Engineer: Here is the target, a DUF4222 domain-containing protein: MFRIIQPNTWHADPHGAPCKILRATHEVIHYIRNGRTCIASMGRFNQDFEPLTKAEAERIAEEIETA

And here is the starting minibinder, 78 residues long: SKRDDIKERLAFLNDAIMLTERSRKSPKKSRAYMAQFKKDASRLAKDVKKMPKFRKRLKALEKKFNATAKRVLKEQAQ

This is the structural model for those sequences.
């Protein structure tokens, strides 16, 4: 099942690191990782990134705020 | 981890090269990807300065980028 990539949602990169989606087109995803604005081709994003659940995203957001 | 961060950054630099070429018919888009590559490659170079294997991988990407960017810019000037 293919999911639509929404801004302000979270995904894990290939290493499990949290990435916040800024915007997405059919060709490229712009995201923030470790405080850095990054890009991924749609192909690499679909292959290597996984959406985070709401619970996982909330836990990550709490960890960032308390750090 | 630091290694994982560097690996991810090398991956998106490679994507920026590919997107530069794929957007070659749009100077606005291709130049944005070129700028993204230059900025992020410069930052990564500082972080891999004492890491020869990663430094070599970054140099290979920079060489590929320079060739790609030169060809794209030449085509756009015609």
């Amino acid at each position: 099942m293919f999911r639509i990539i929404q801004p302000n949602t979270w995904h894990a990169d290939p290493h499990g690191a949290p990435c916040k989606i800024l915007r997405a087109t059919h060709e490229v995803i712009h995201y923030i990782r470790n405080g850095r604005t990054c890009i991924a081709s749609m192909g690499r994003f679909n292959q290597d990134f996984e959406p985070l659940t709401k619970a996982e995203a909330e836990r990550i957001a709490e960890e960032i705020e308390t750090a | 981890s630091k290694r994982d961060d560097i690996k991810e950054r090398l991956a998106f630099l490679n994507d920026a090269i590919m997107l530069t070429e794929r957007s070659r018919k749009s100077p606005k888009k291709s130049r944005a990807y070129m700028a993204q590559f230059k900025k992020d490659a410069s930052r990564l170079a500082k972080d891999v300065k004492k890491m020869p294997k990663f430094r070599k991988r970054l140099k290979a990407l920079e060489k590929k980028f320079n060739a790609t960017a030169k060809r794209v810019l030449k085509e756009q000037a015609q």

Where do they meet?

Analyst: Mostly along the binder's first helix, which lies against target strands and loops. The target offers positively charged Arg33, Arg36 and Arg44, polar His15, Tyr31 and Ser41, and nonpolar Val28 and Ile39. All structures and changes in binding here are predictions, not measurements.

Engineer: Each trial makes replacements in the best binder so far, the parent sequence. Do tyrosine in place of Asp4, serine in place of Glu8 and threonine in place of Asp40 improve or worsen binding?

Analyst: They worsen predicted binding greatly, leaving no reliable pose. In the parent, Glu8 hydrogen-bonds to target Tyr31 and forms a salt bridge with target Arg44. Serine may not reach either, though the three replacements cannot be judged separately.

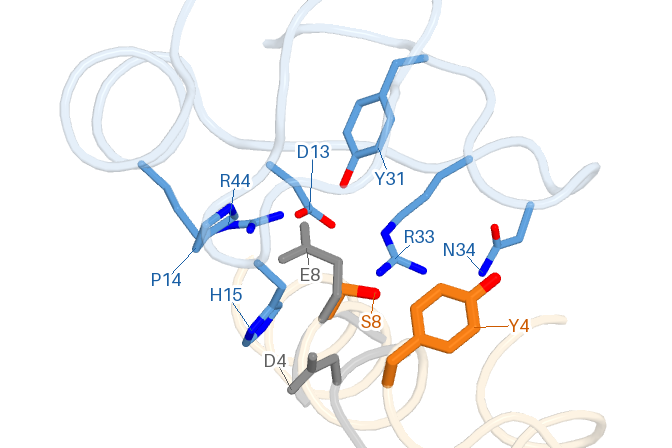
Binder Ser8 and Tyr4 (orange, old side chains gray), overlaid on the parent pose near target His15, Tyr31 and Arg44 (blue). Only one of the repeated predictions is pictured each time, with dashes for its possible hydrogen bonds; the text follows the consensus of the predictions, so the two can differ.

Engineer: I'm considering ordering glutamate in place of Arg9 with tryptophan in place of Asp15. Does that bind better or worse?

Analyst: Far worse, by prediction. Asp15 hydrogen-bonds to the backbone and side chain of target Ser41 and pairs with target Arg44. Bulky, uncharged tryptophan probably cannot reproduce this, although no dependable complex emerges to inspect.

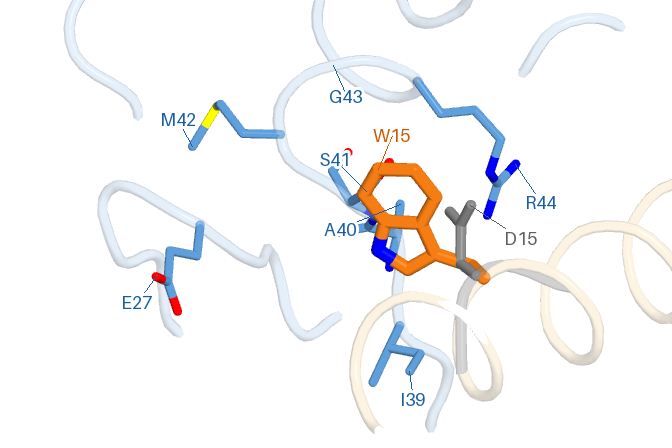
Binder Trp15, overlaid on the parent pose near target Ser41 and Arg44.

Engineer: Might valine in place of Phe12 with phenylalanine in place of Asp15 bind more poorly?

Analyst: Yes, much poorer binding is expected, with no clear placement. Phe12 rests against target Cys38 and Ile39. Valine offers less surface there, while phenylalanine at binder position 15 lacks the charge for a salt bridge.

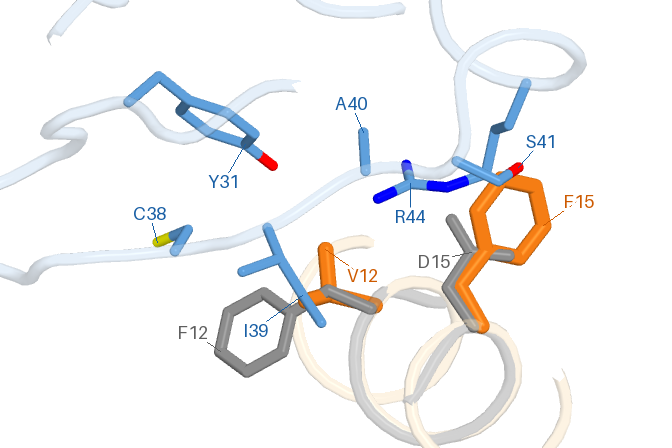
Binder Phe15 and Val12, overlaid on the parent pose near target Cys38, Ile39 and Arg44.

Engineer: Does tryptophan in place of both Asp4 and Asp15 gain or lose affinity?

Analyst: It loses a great deal of predicted affinity, and the pose becomes uncertain. Asp4 lies against target His15, and Asp15 against target Ala40, Ser41 and Arg44. Large rings may fit poorly where these short acids sit.

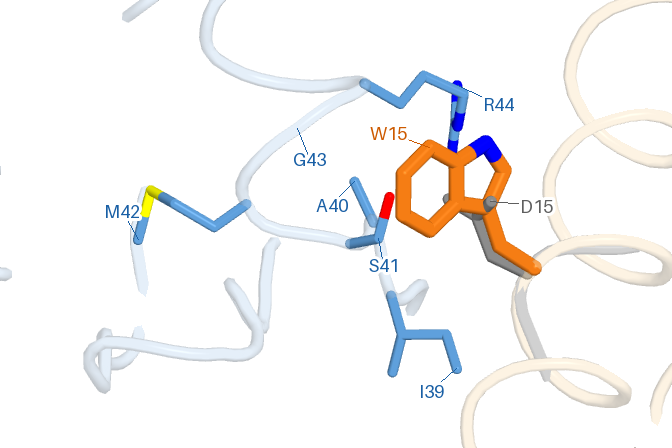
Binder Trp15, overlaid on the parent pose near target Ala40, Ser41 and Arg44.

Engineer: Tell me plainly whether histidine in place of Met18, tyrosine in place of Leu19 and glutamate in place of Asp40 help or harm.

Analyst: They harm modelled binding badly. Met18 and Asp40 only graze the target, while Leu19 meets target Val28. Tyrosine might disturb that nonpolar fit, but without a trustworthy pose the cause stays open.

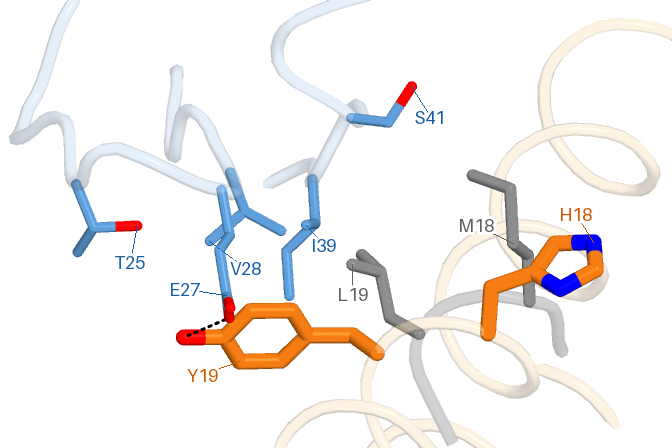
Binder Tyr19 and His18 with target Val28, Ile39 and Ser41.

Engineer: Is the binder stronger or weaker with glutamine in place of Glu8 and leucine in place of Arg9?

Analyst: Much weaker in the prediction, with no settled pose. Both replacements remove like-charge pairings, Glu8 with target Asp13 and Arg9 with target Arg36. Losing the salt bridge to target Arg44 may outweigh that relief.

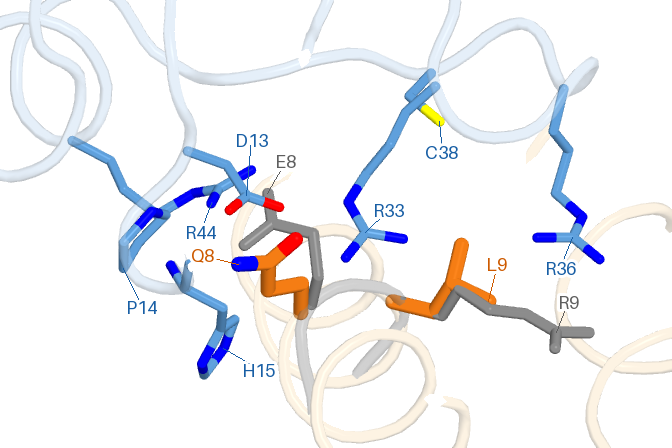
Binder Gln8 and Leu9, overlaid on the parent pose near target Asp13, Arg36 and Arg44.

Engineer: Do glutamate in place of Asp4, arginine in place of Glu8 and asparagine in place of Phe12 improve or worsen binding?

Analyst: They worsen computed binding sharply, and the placement is unreliable. Arginine would bring positive charge to where Glu8 meets target Arg33 and Arg44, so repulsion plausibly contributes.

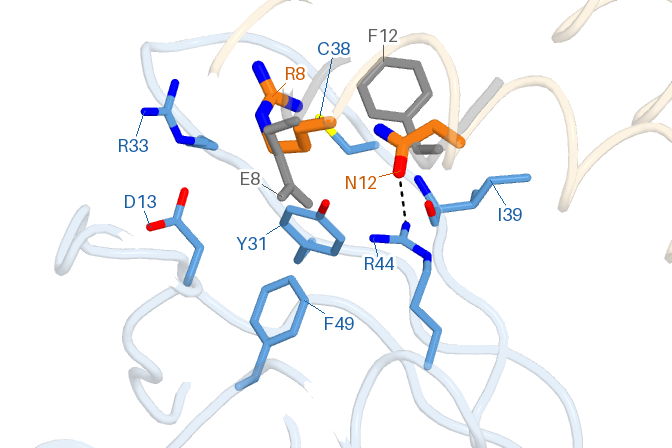
Binder Arg8 and Asn12 with target Arg33, Ile39 and Arg44.

Engineer: If I order tryptophan in place of Ala11 with histidine in place of Asp15, should I expect better or worse binding?

Analyst: Far worse is expected, without a convincing pose. Ala11 and Asp15 both sit against target Arg44, so the larger rings may crowd that arginine while depriving it of an acidic partner.

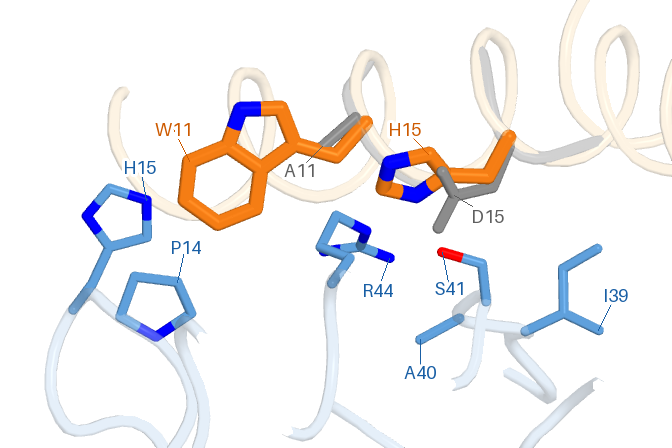
Binder His15 and Trp11, overlaid on the parent pose near target Ser41 and Arg44.

Engineer: Might serine in place of Ala11 with lysine in place of Asp15 bind more poorly?

Analyst: Yes, predicted binding falls steeply and no firm pose remains. Serine adds little bulk, but lysine reverses the charge facing target Arg44, probably turning attraction into repulsion.

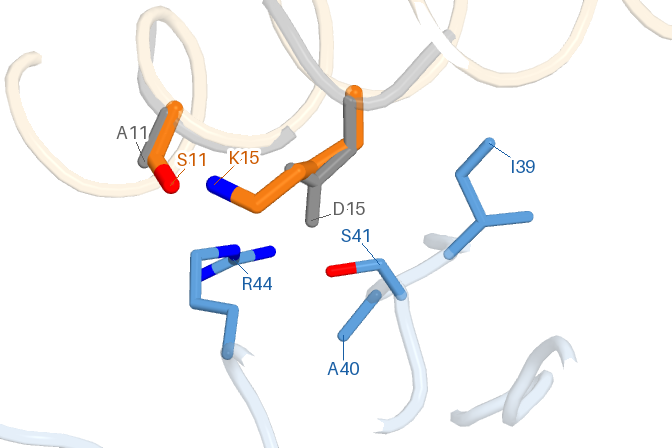
Binder Lys15 and Ser11, overlaid on the parent pose near target Ser41 and Arg44.

Engineer: Is affinity gained or lost with threonine in place of Lys7, tryptophan in place of Glu8 and histidine in place of Phe12?

Analyst: Much of the predicted affinity is lost. The original residues touch target His15, Arg44 and Ile39, respectively. The pose is unresolved, but several contacts along the helix may suffer together.

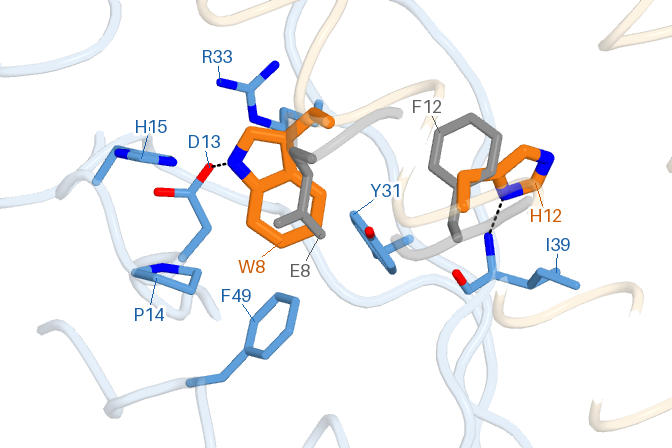
Binder Trp8 and His12 with target His15, Tyr31 and Ile39.

Engineer: Do lysine in place of Arg3 and lysine in place of Ala60 help or harm?

Analyst: Neither, really; computed binding is about the same. Neither position keeps contact with the target before or after, which probably explains it. The parent sequence stays.

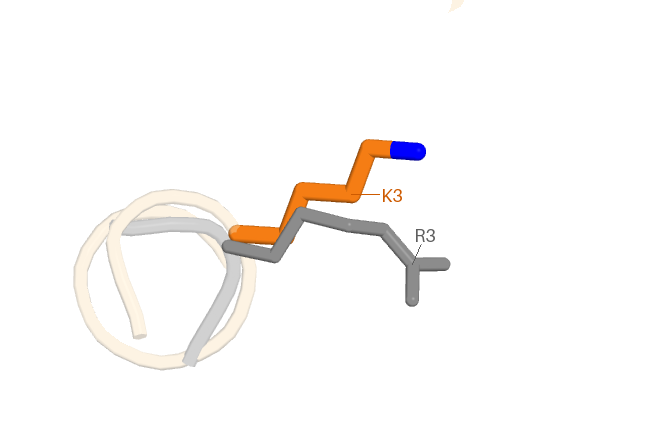
Binder Lys3, with no target residue near enough to draw.

Engineer: Is the binder stronger or weaker with tyrosine in place of Asp4, aspartate in place of Glu8 and asparagine in place of Asp15?

Analyst: It is predicted to be about on par, and is not carried forward. The pose differs, however. Tyr4 and Asn15 hydrogen-bond to the backbones of target Asn34 and Gly16, respectively, while Asp8 brushes target Ile64 and Ala67. This therefore does not show that the original pose tolerates these replacements.

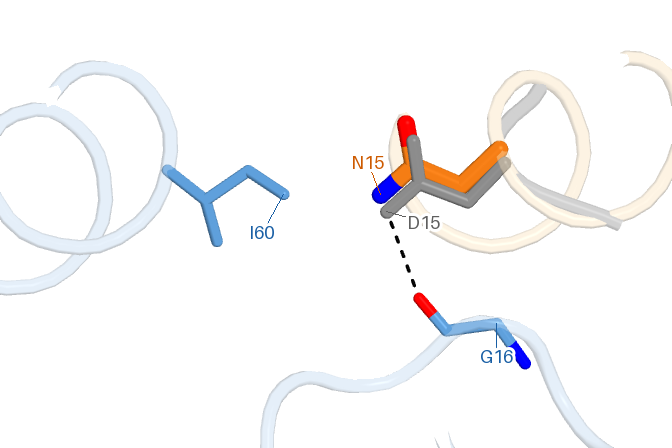
Binder Asn15 near target Gly16 and Ile60, with the parent overlaid on the variant's pose.

Engineer: Do threonine in place of Lys7, valine in place of Phe12 and leucine in place of Asp15 improve or worsen binding?

Analyst: They worsen predicted binding severely, leaving the placement in doubt. Leucine resembles aspartate in shape, but its side chain cannot hydrogen-bond to target Ser41. Reduced packing against target His15 and Ile39 may also contribute.

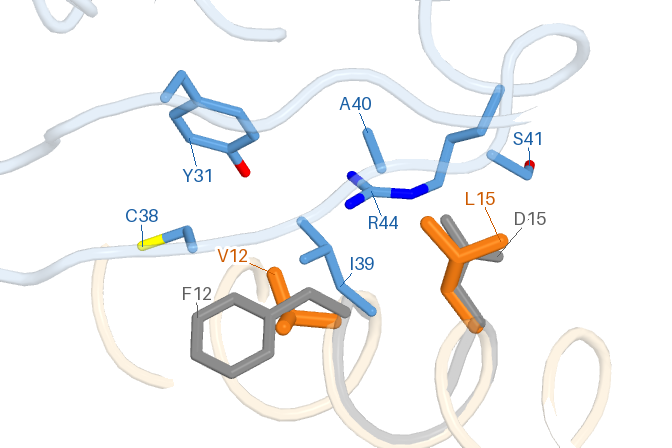
Binder Leu15 and Val12, overlaid on the parent pose near target Ile39, Ser41 and Arg44.

Engineer: I could order lysine in place of both Arg3 and Gln36. Does that bind better or worse?

Analyst: Better; predicted binding improves, and this becomes the parent sequence. On the second helix, Gln36 leans on target Ile39, whereas Lys36 hydrogen-bonds to the backbone of target Thr37. Binder Asp15 loses its bond to the side chain of target Ser41. Lys3 has no lasting contact, so Lys36 seems the likelier contributor, though it is not tested alone.

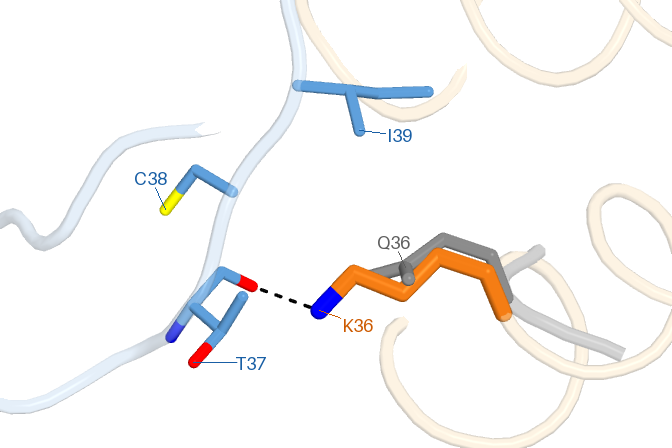
Binder Lys36 with target Thr37, Cys38 and Ile39.

Engineer: Might glutamate in place of Asp15 with phenylalanine in place of Leu19 bind more poorly?

Analyst: Yes, far poorer binding is expected, with no credible pose. Glutamate keeps the charge but may be too long for the fit at target Ser41 and Arg44. Alternatively, phenylalanine may crowd target Val28.

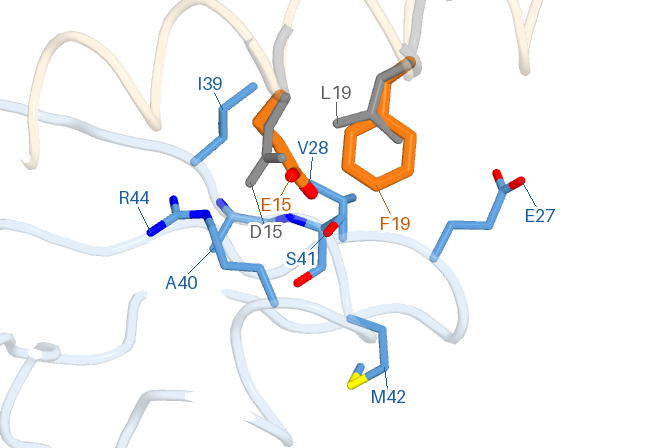
Binder Glu15 and Phe19, overlaid on the parent pose near target Val28, Ser41 and Arg44.

Engineer: Does glutamate in place of Phe12 with glutamine in place of Arg43 gain or lose affinity?

Analyst: It gains a great deal of predicted affinity and becomes the parent sequence. Like phenylalanine, Glu12 lies against target Cys38 and Ile39, but it adds a salt bridge to target Arg36 and a hydrogen bond to the Ile39 backbone. Gln43 skims target Arg36, whereas Arg43 has no steady contact. Together they plausibly suit this positive surface better. Elsewhere, binder Asp15 regains its bond to target Ser41 and binder Tyr33 meets target Ile39, although binder Lys36 nears the like charge of target Arg36.

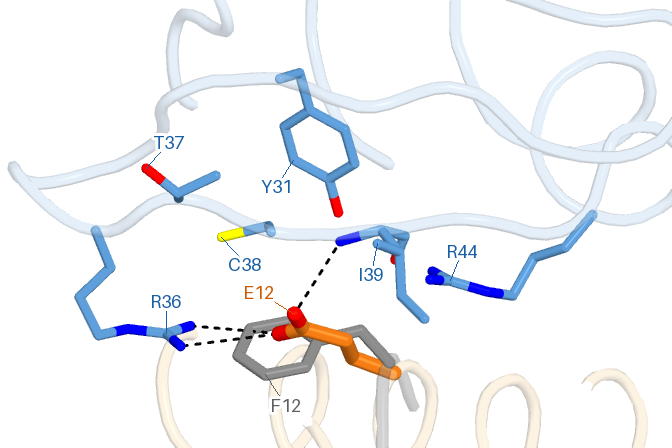
Binder Glu12 with target Arg36, Cys38 and Ile39.

Engineer: Do phenylalanine in place of Ala16, alanine in place of Asp40 and glutamate in place of Gln43 help or harm?

Analyst: They help modelled binding, and all are kept. Ala16 scarcely reaches target Ile39, while Phe16 settles against it, probably burying more nonpolar surface. Position 40 still grazes target Arg36, and Glu43 holds no steady contact. Binder Lys29 gains a salt bridge to target Glu27, while binder Glu12 and Tyr33 lose their packing. No single replacement can take the credit.

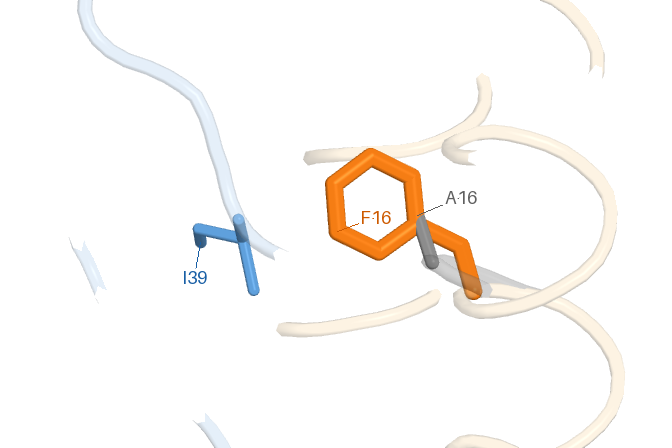
Binder Phe16 with target Ile39.

Engineer: Which design ranks highest overall?

Analyst: The one carrying Lys3, Glu12, Phe16, Lys36, Ala40 and Glu43. It has a confidently modelled interface and is predicted to bind far better than the start: SKKDDIKERLAELNDFIMLTERSRKSPKKSRAYMAKFKKAASELAKDVKKMPKFRKRLKALEKKFNATAKRVLKEQAQ

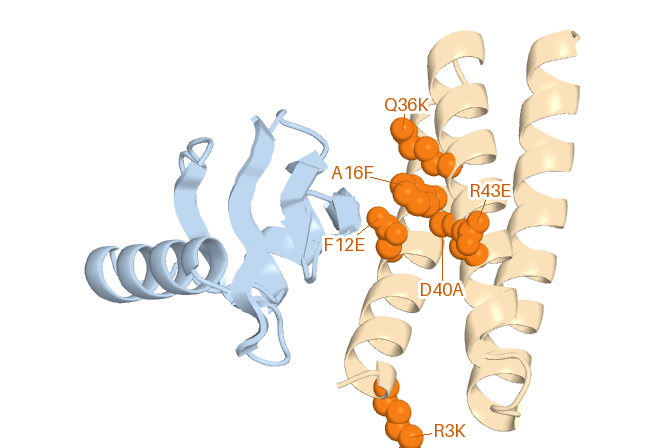
The final complex, target pale blue and binder pale orange, with side chains that differ from the start as orange spheres.

Engineer: What does this target want from a binder?

Analyst: The predictions favor acids along one face of the first helix: Asp5 for target Arg33, Glu12 for target Arg36, and Glu8 and Asp15 for target Arg44. Glu12 and Asp15 also hydrogen-bond to the target backbone. Beside them, the favored design has a small Ala11 and nonpolar Phe16 and Leu19, the latter two covering target Ile39 and Val28. The second helix adds Lys29 for target Glu27 and Lys36 against target Ile39.

The predictions argue against bulky or positive replacements at binder positions 8 and 15, and aromatic ones at 19. Because the replacements come in groups, these preferences remain inferences.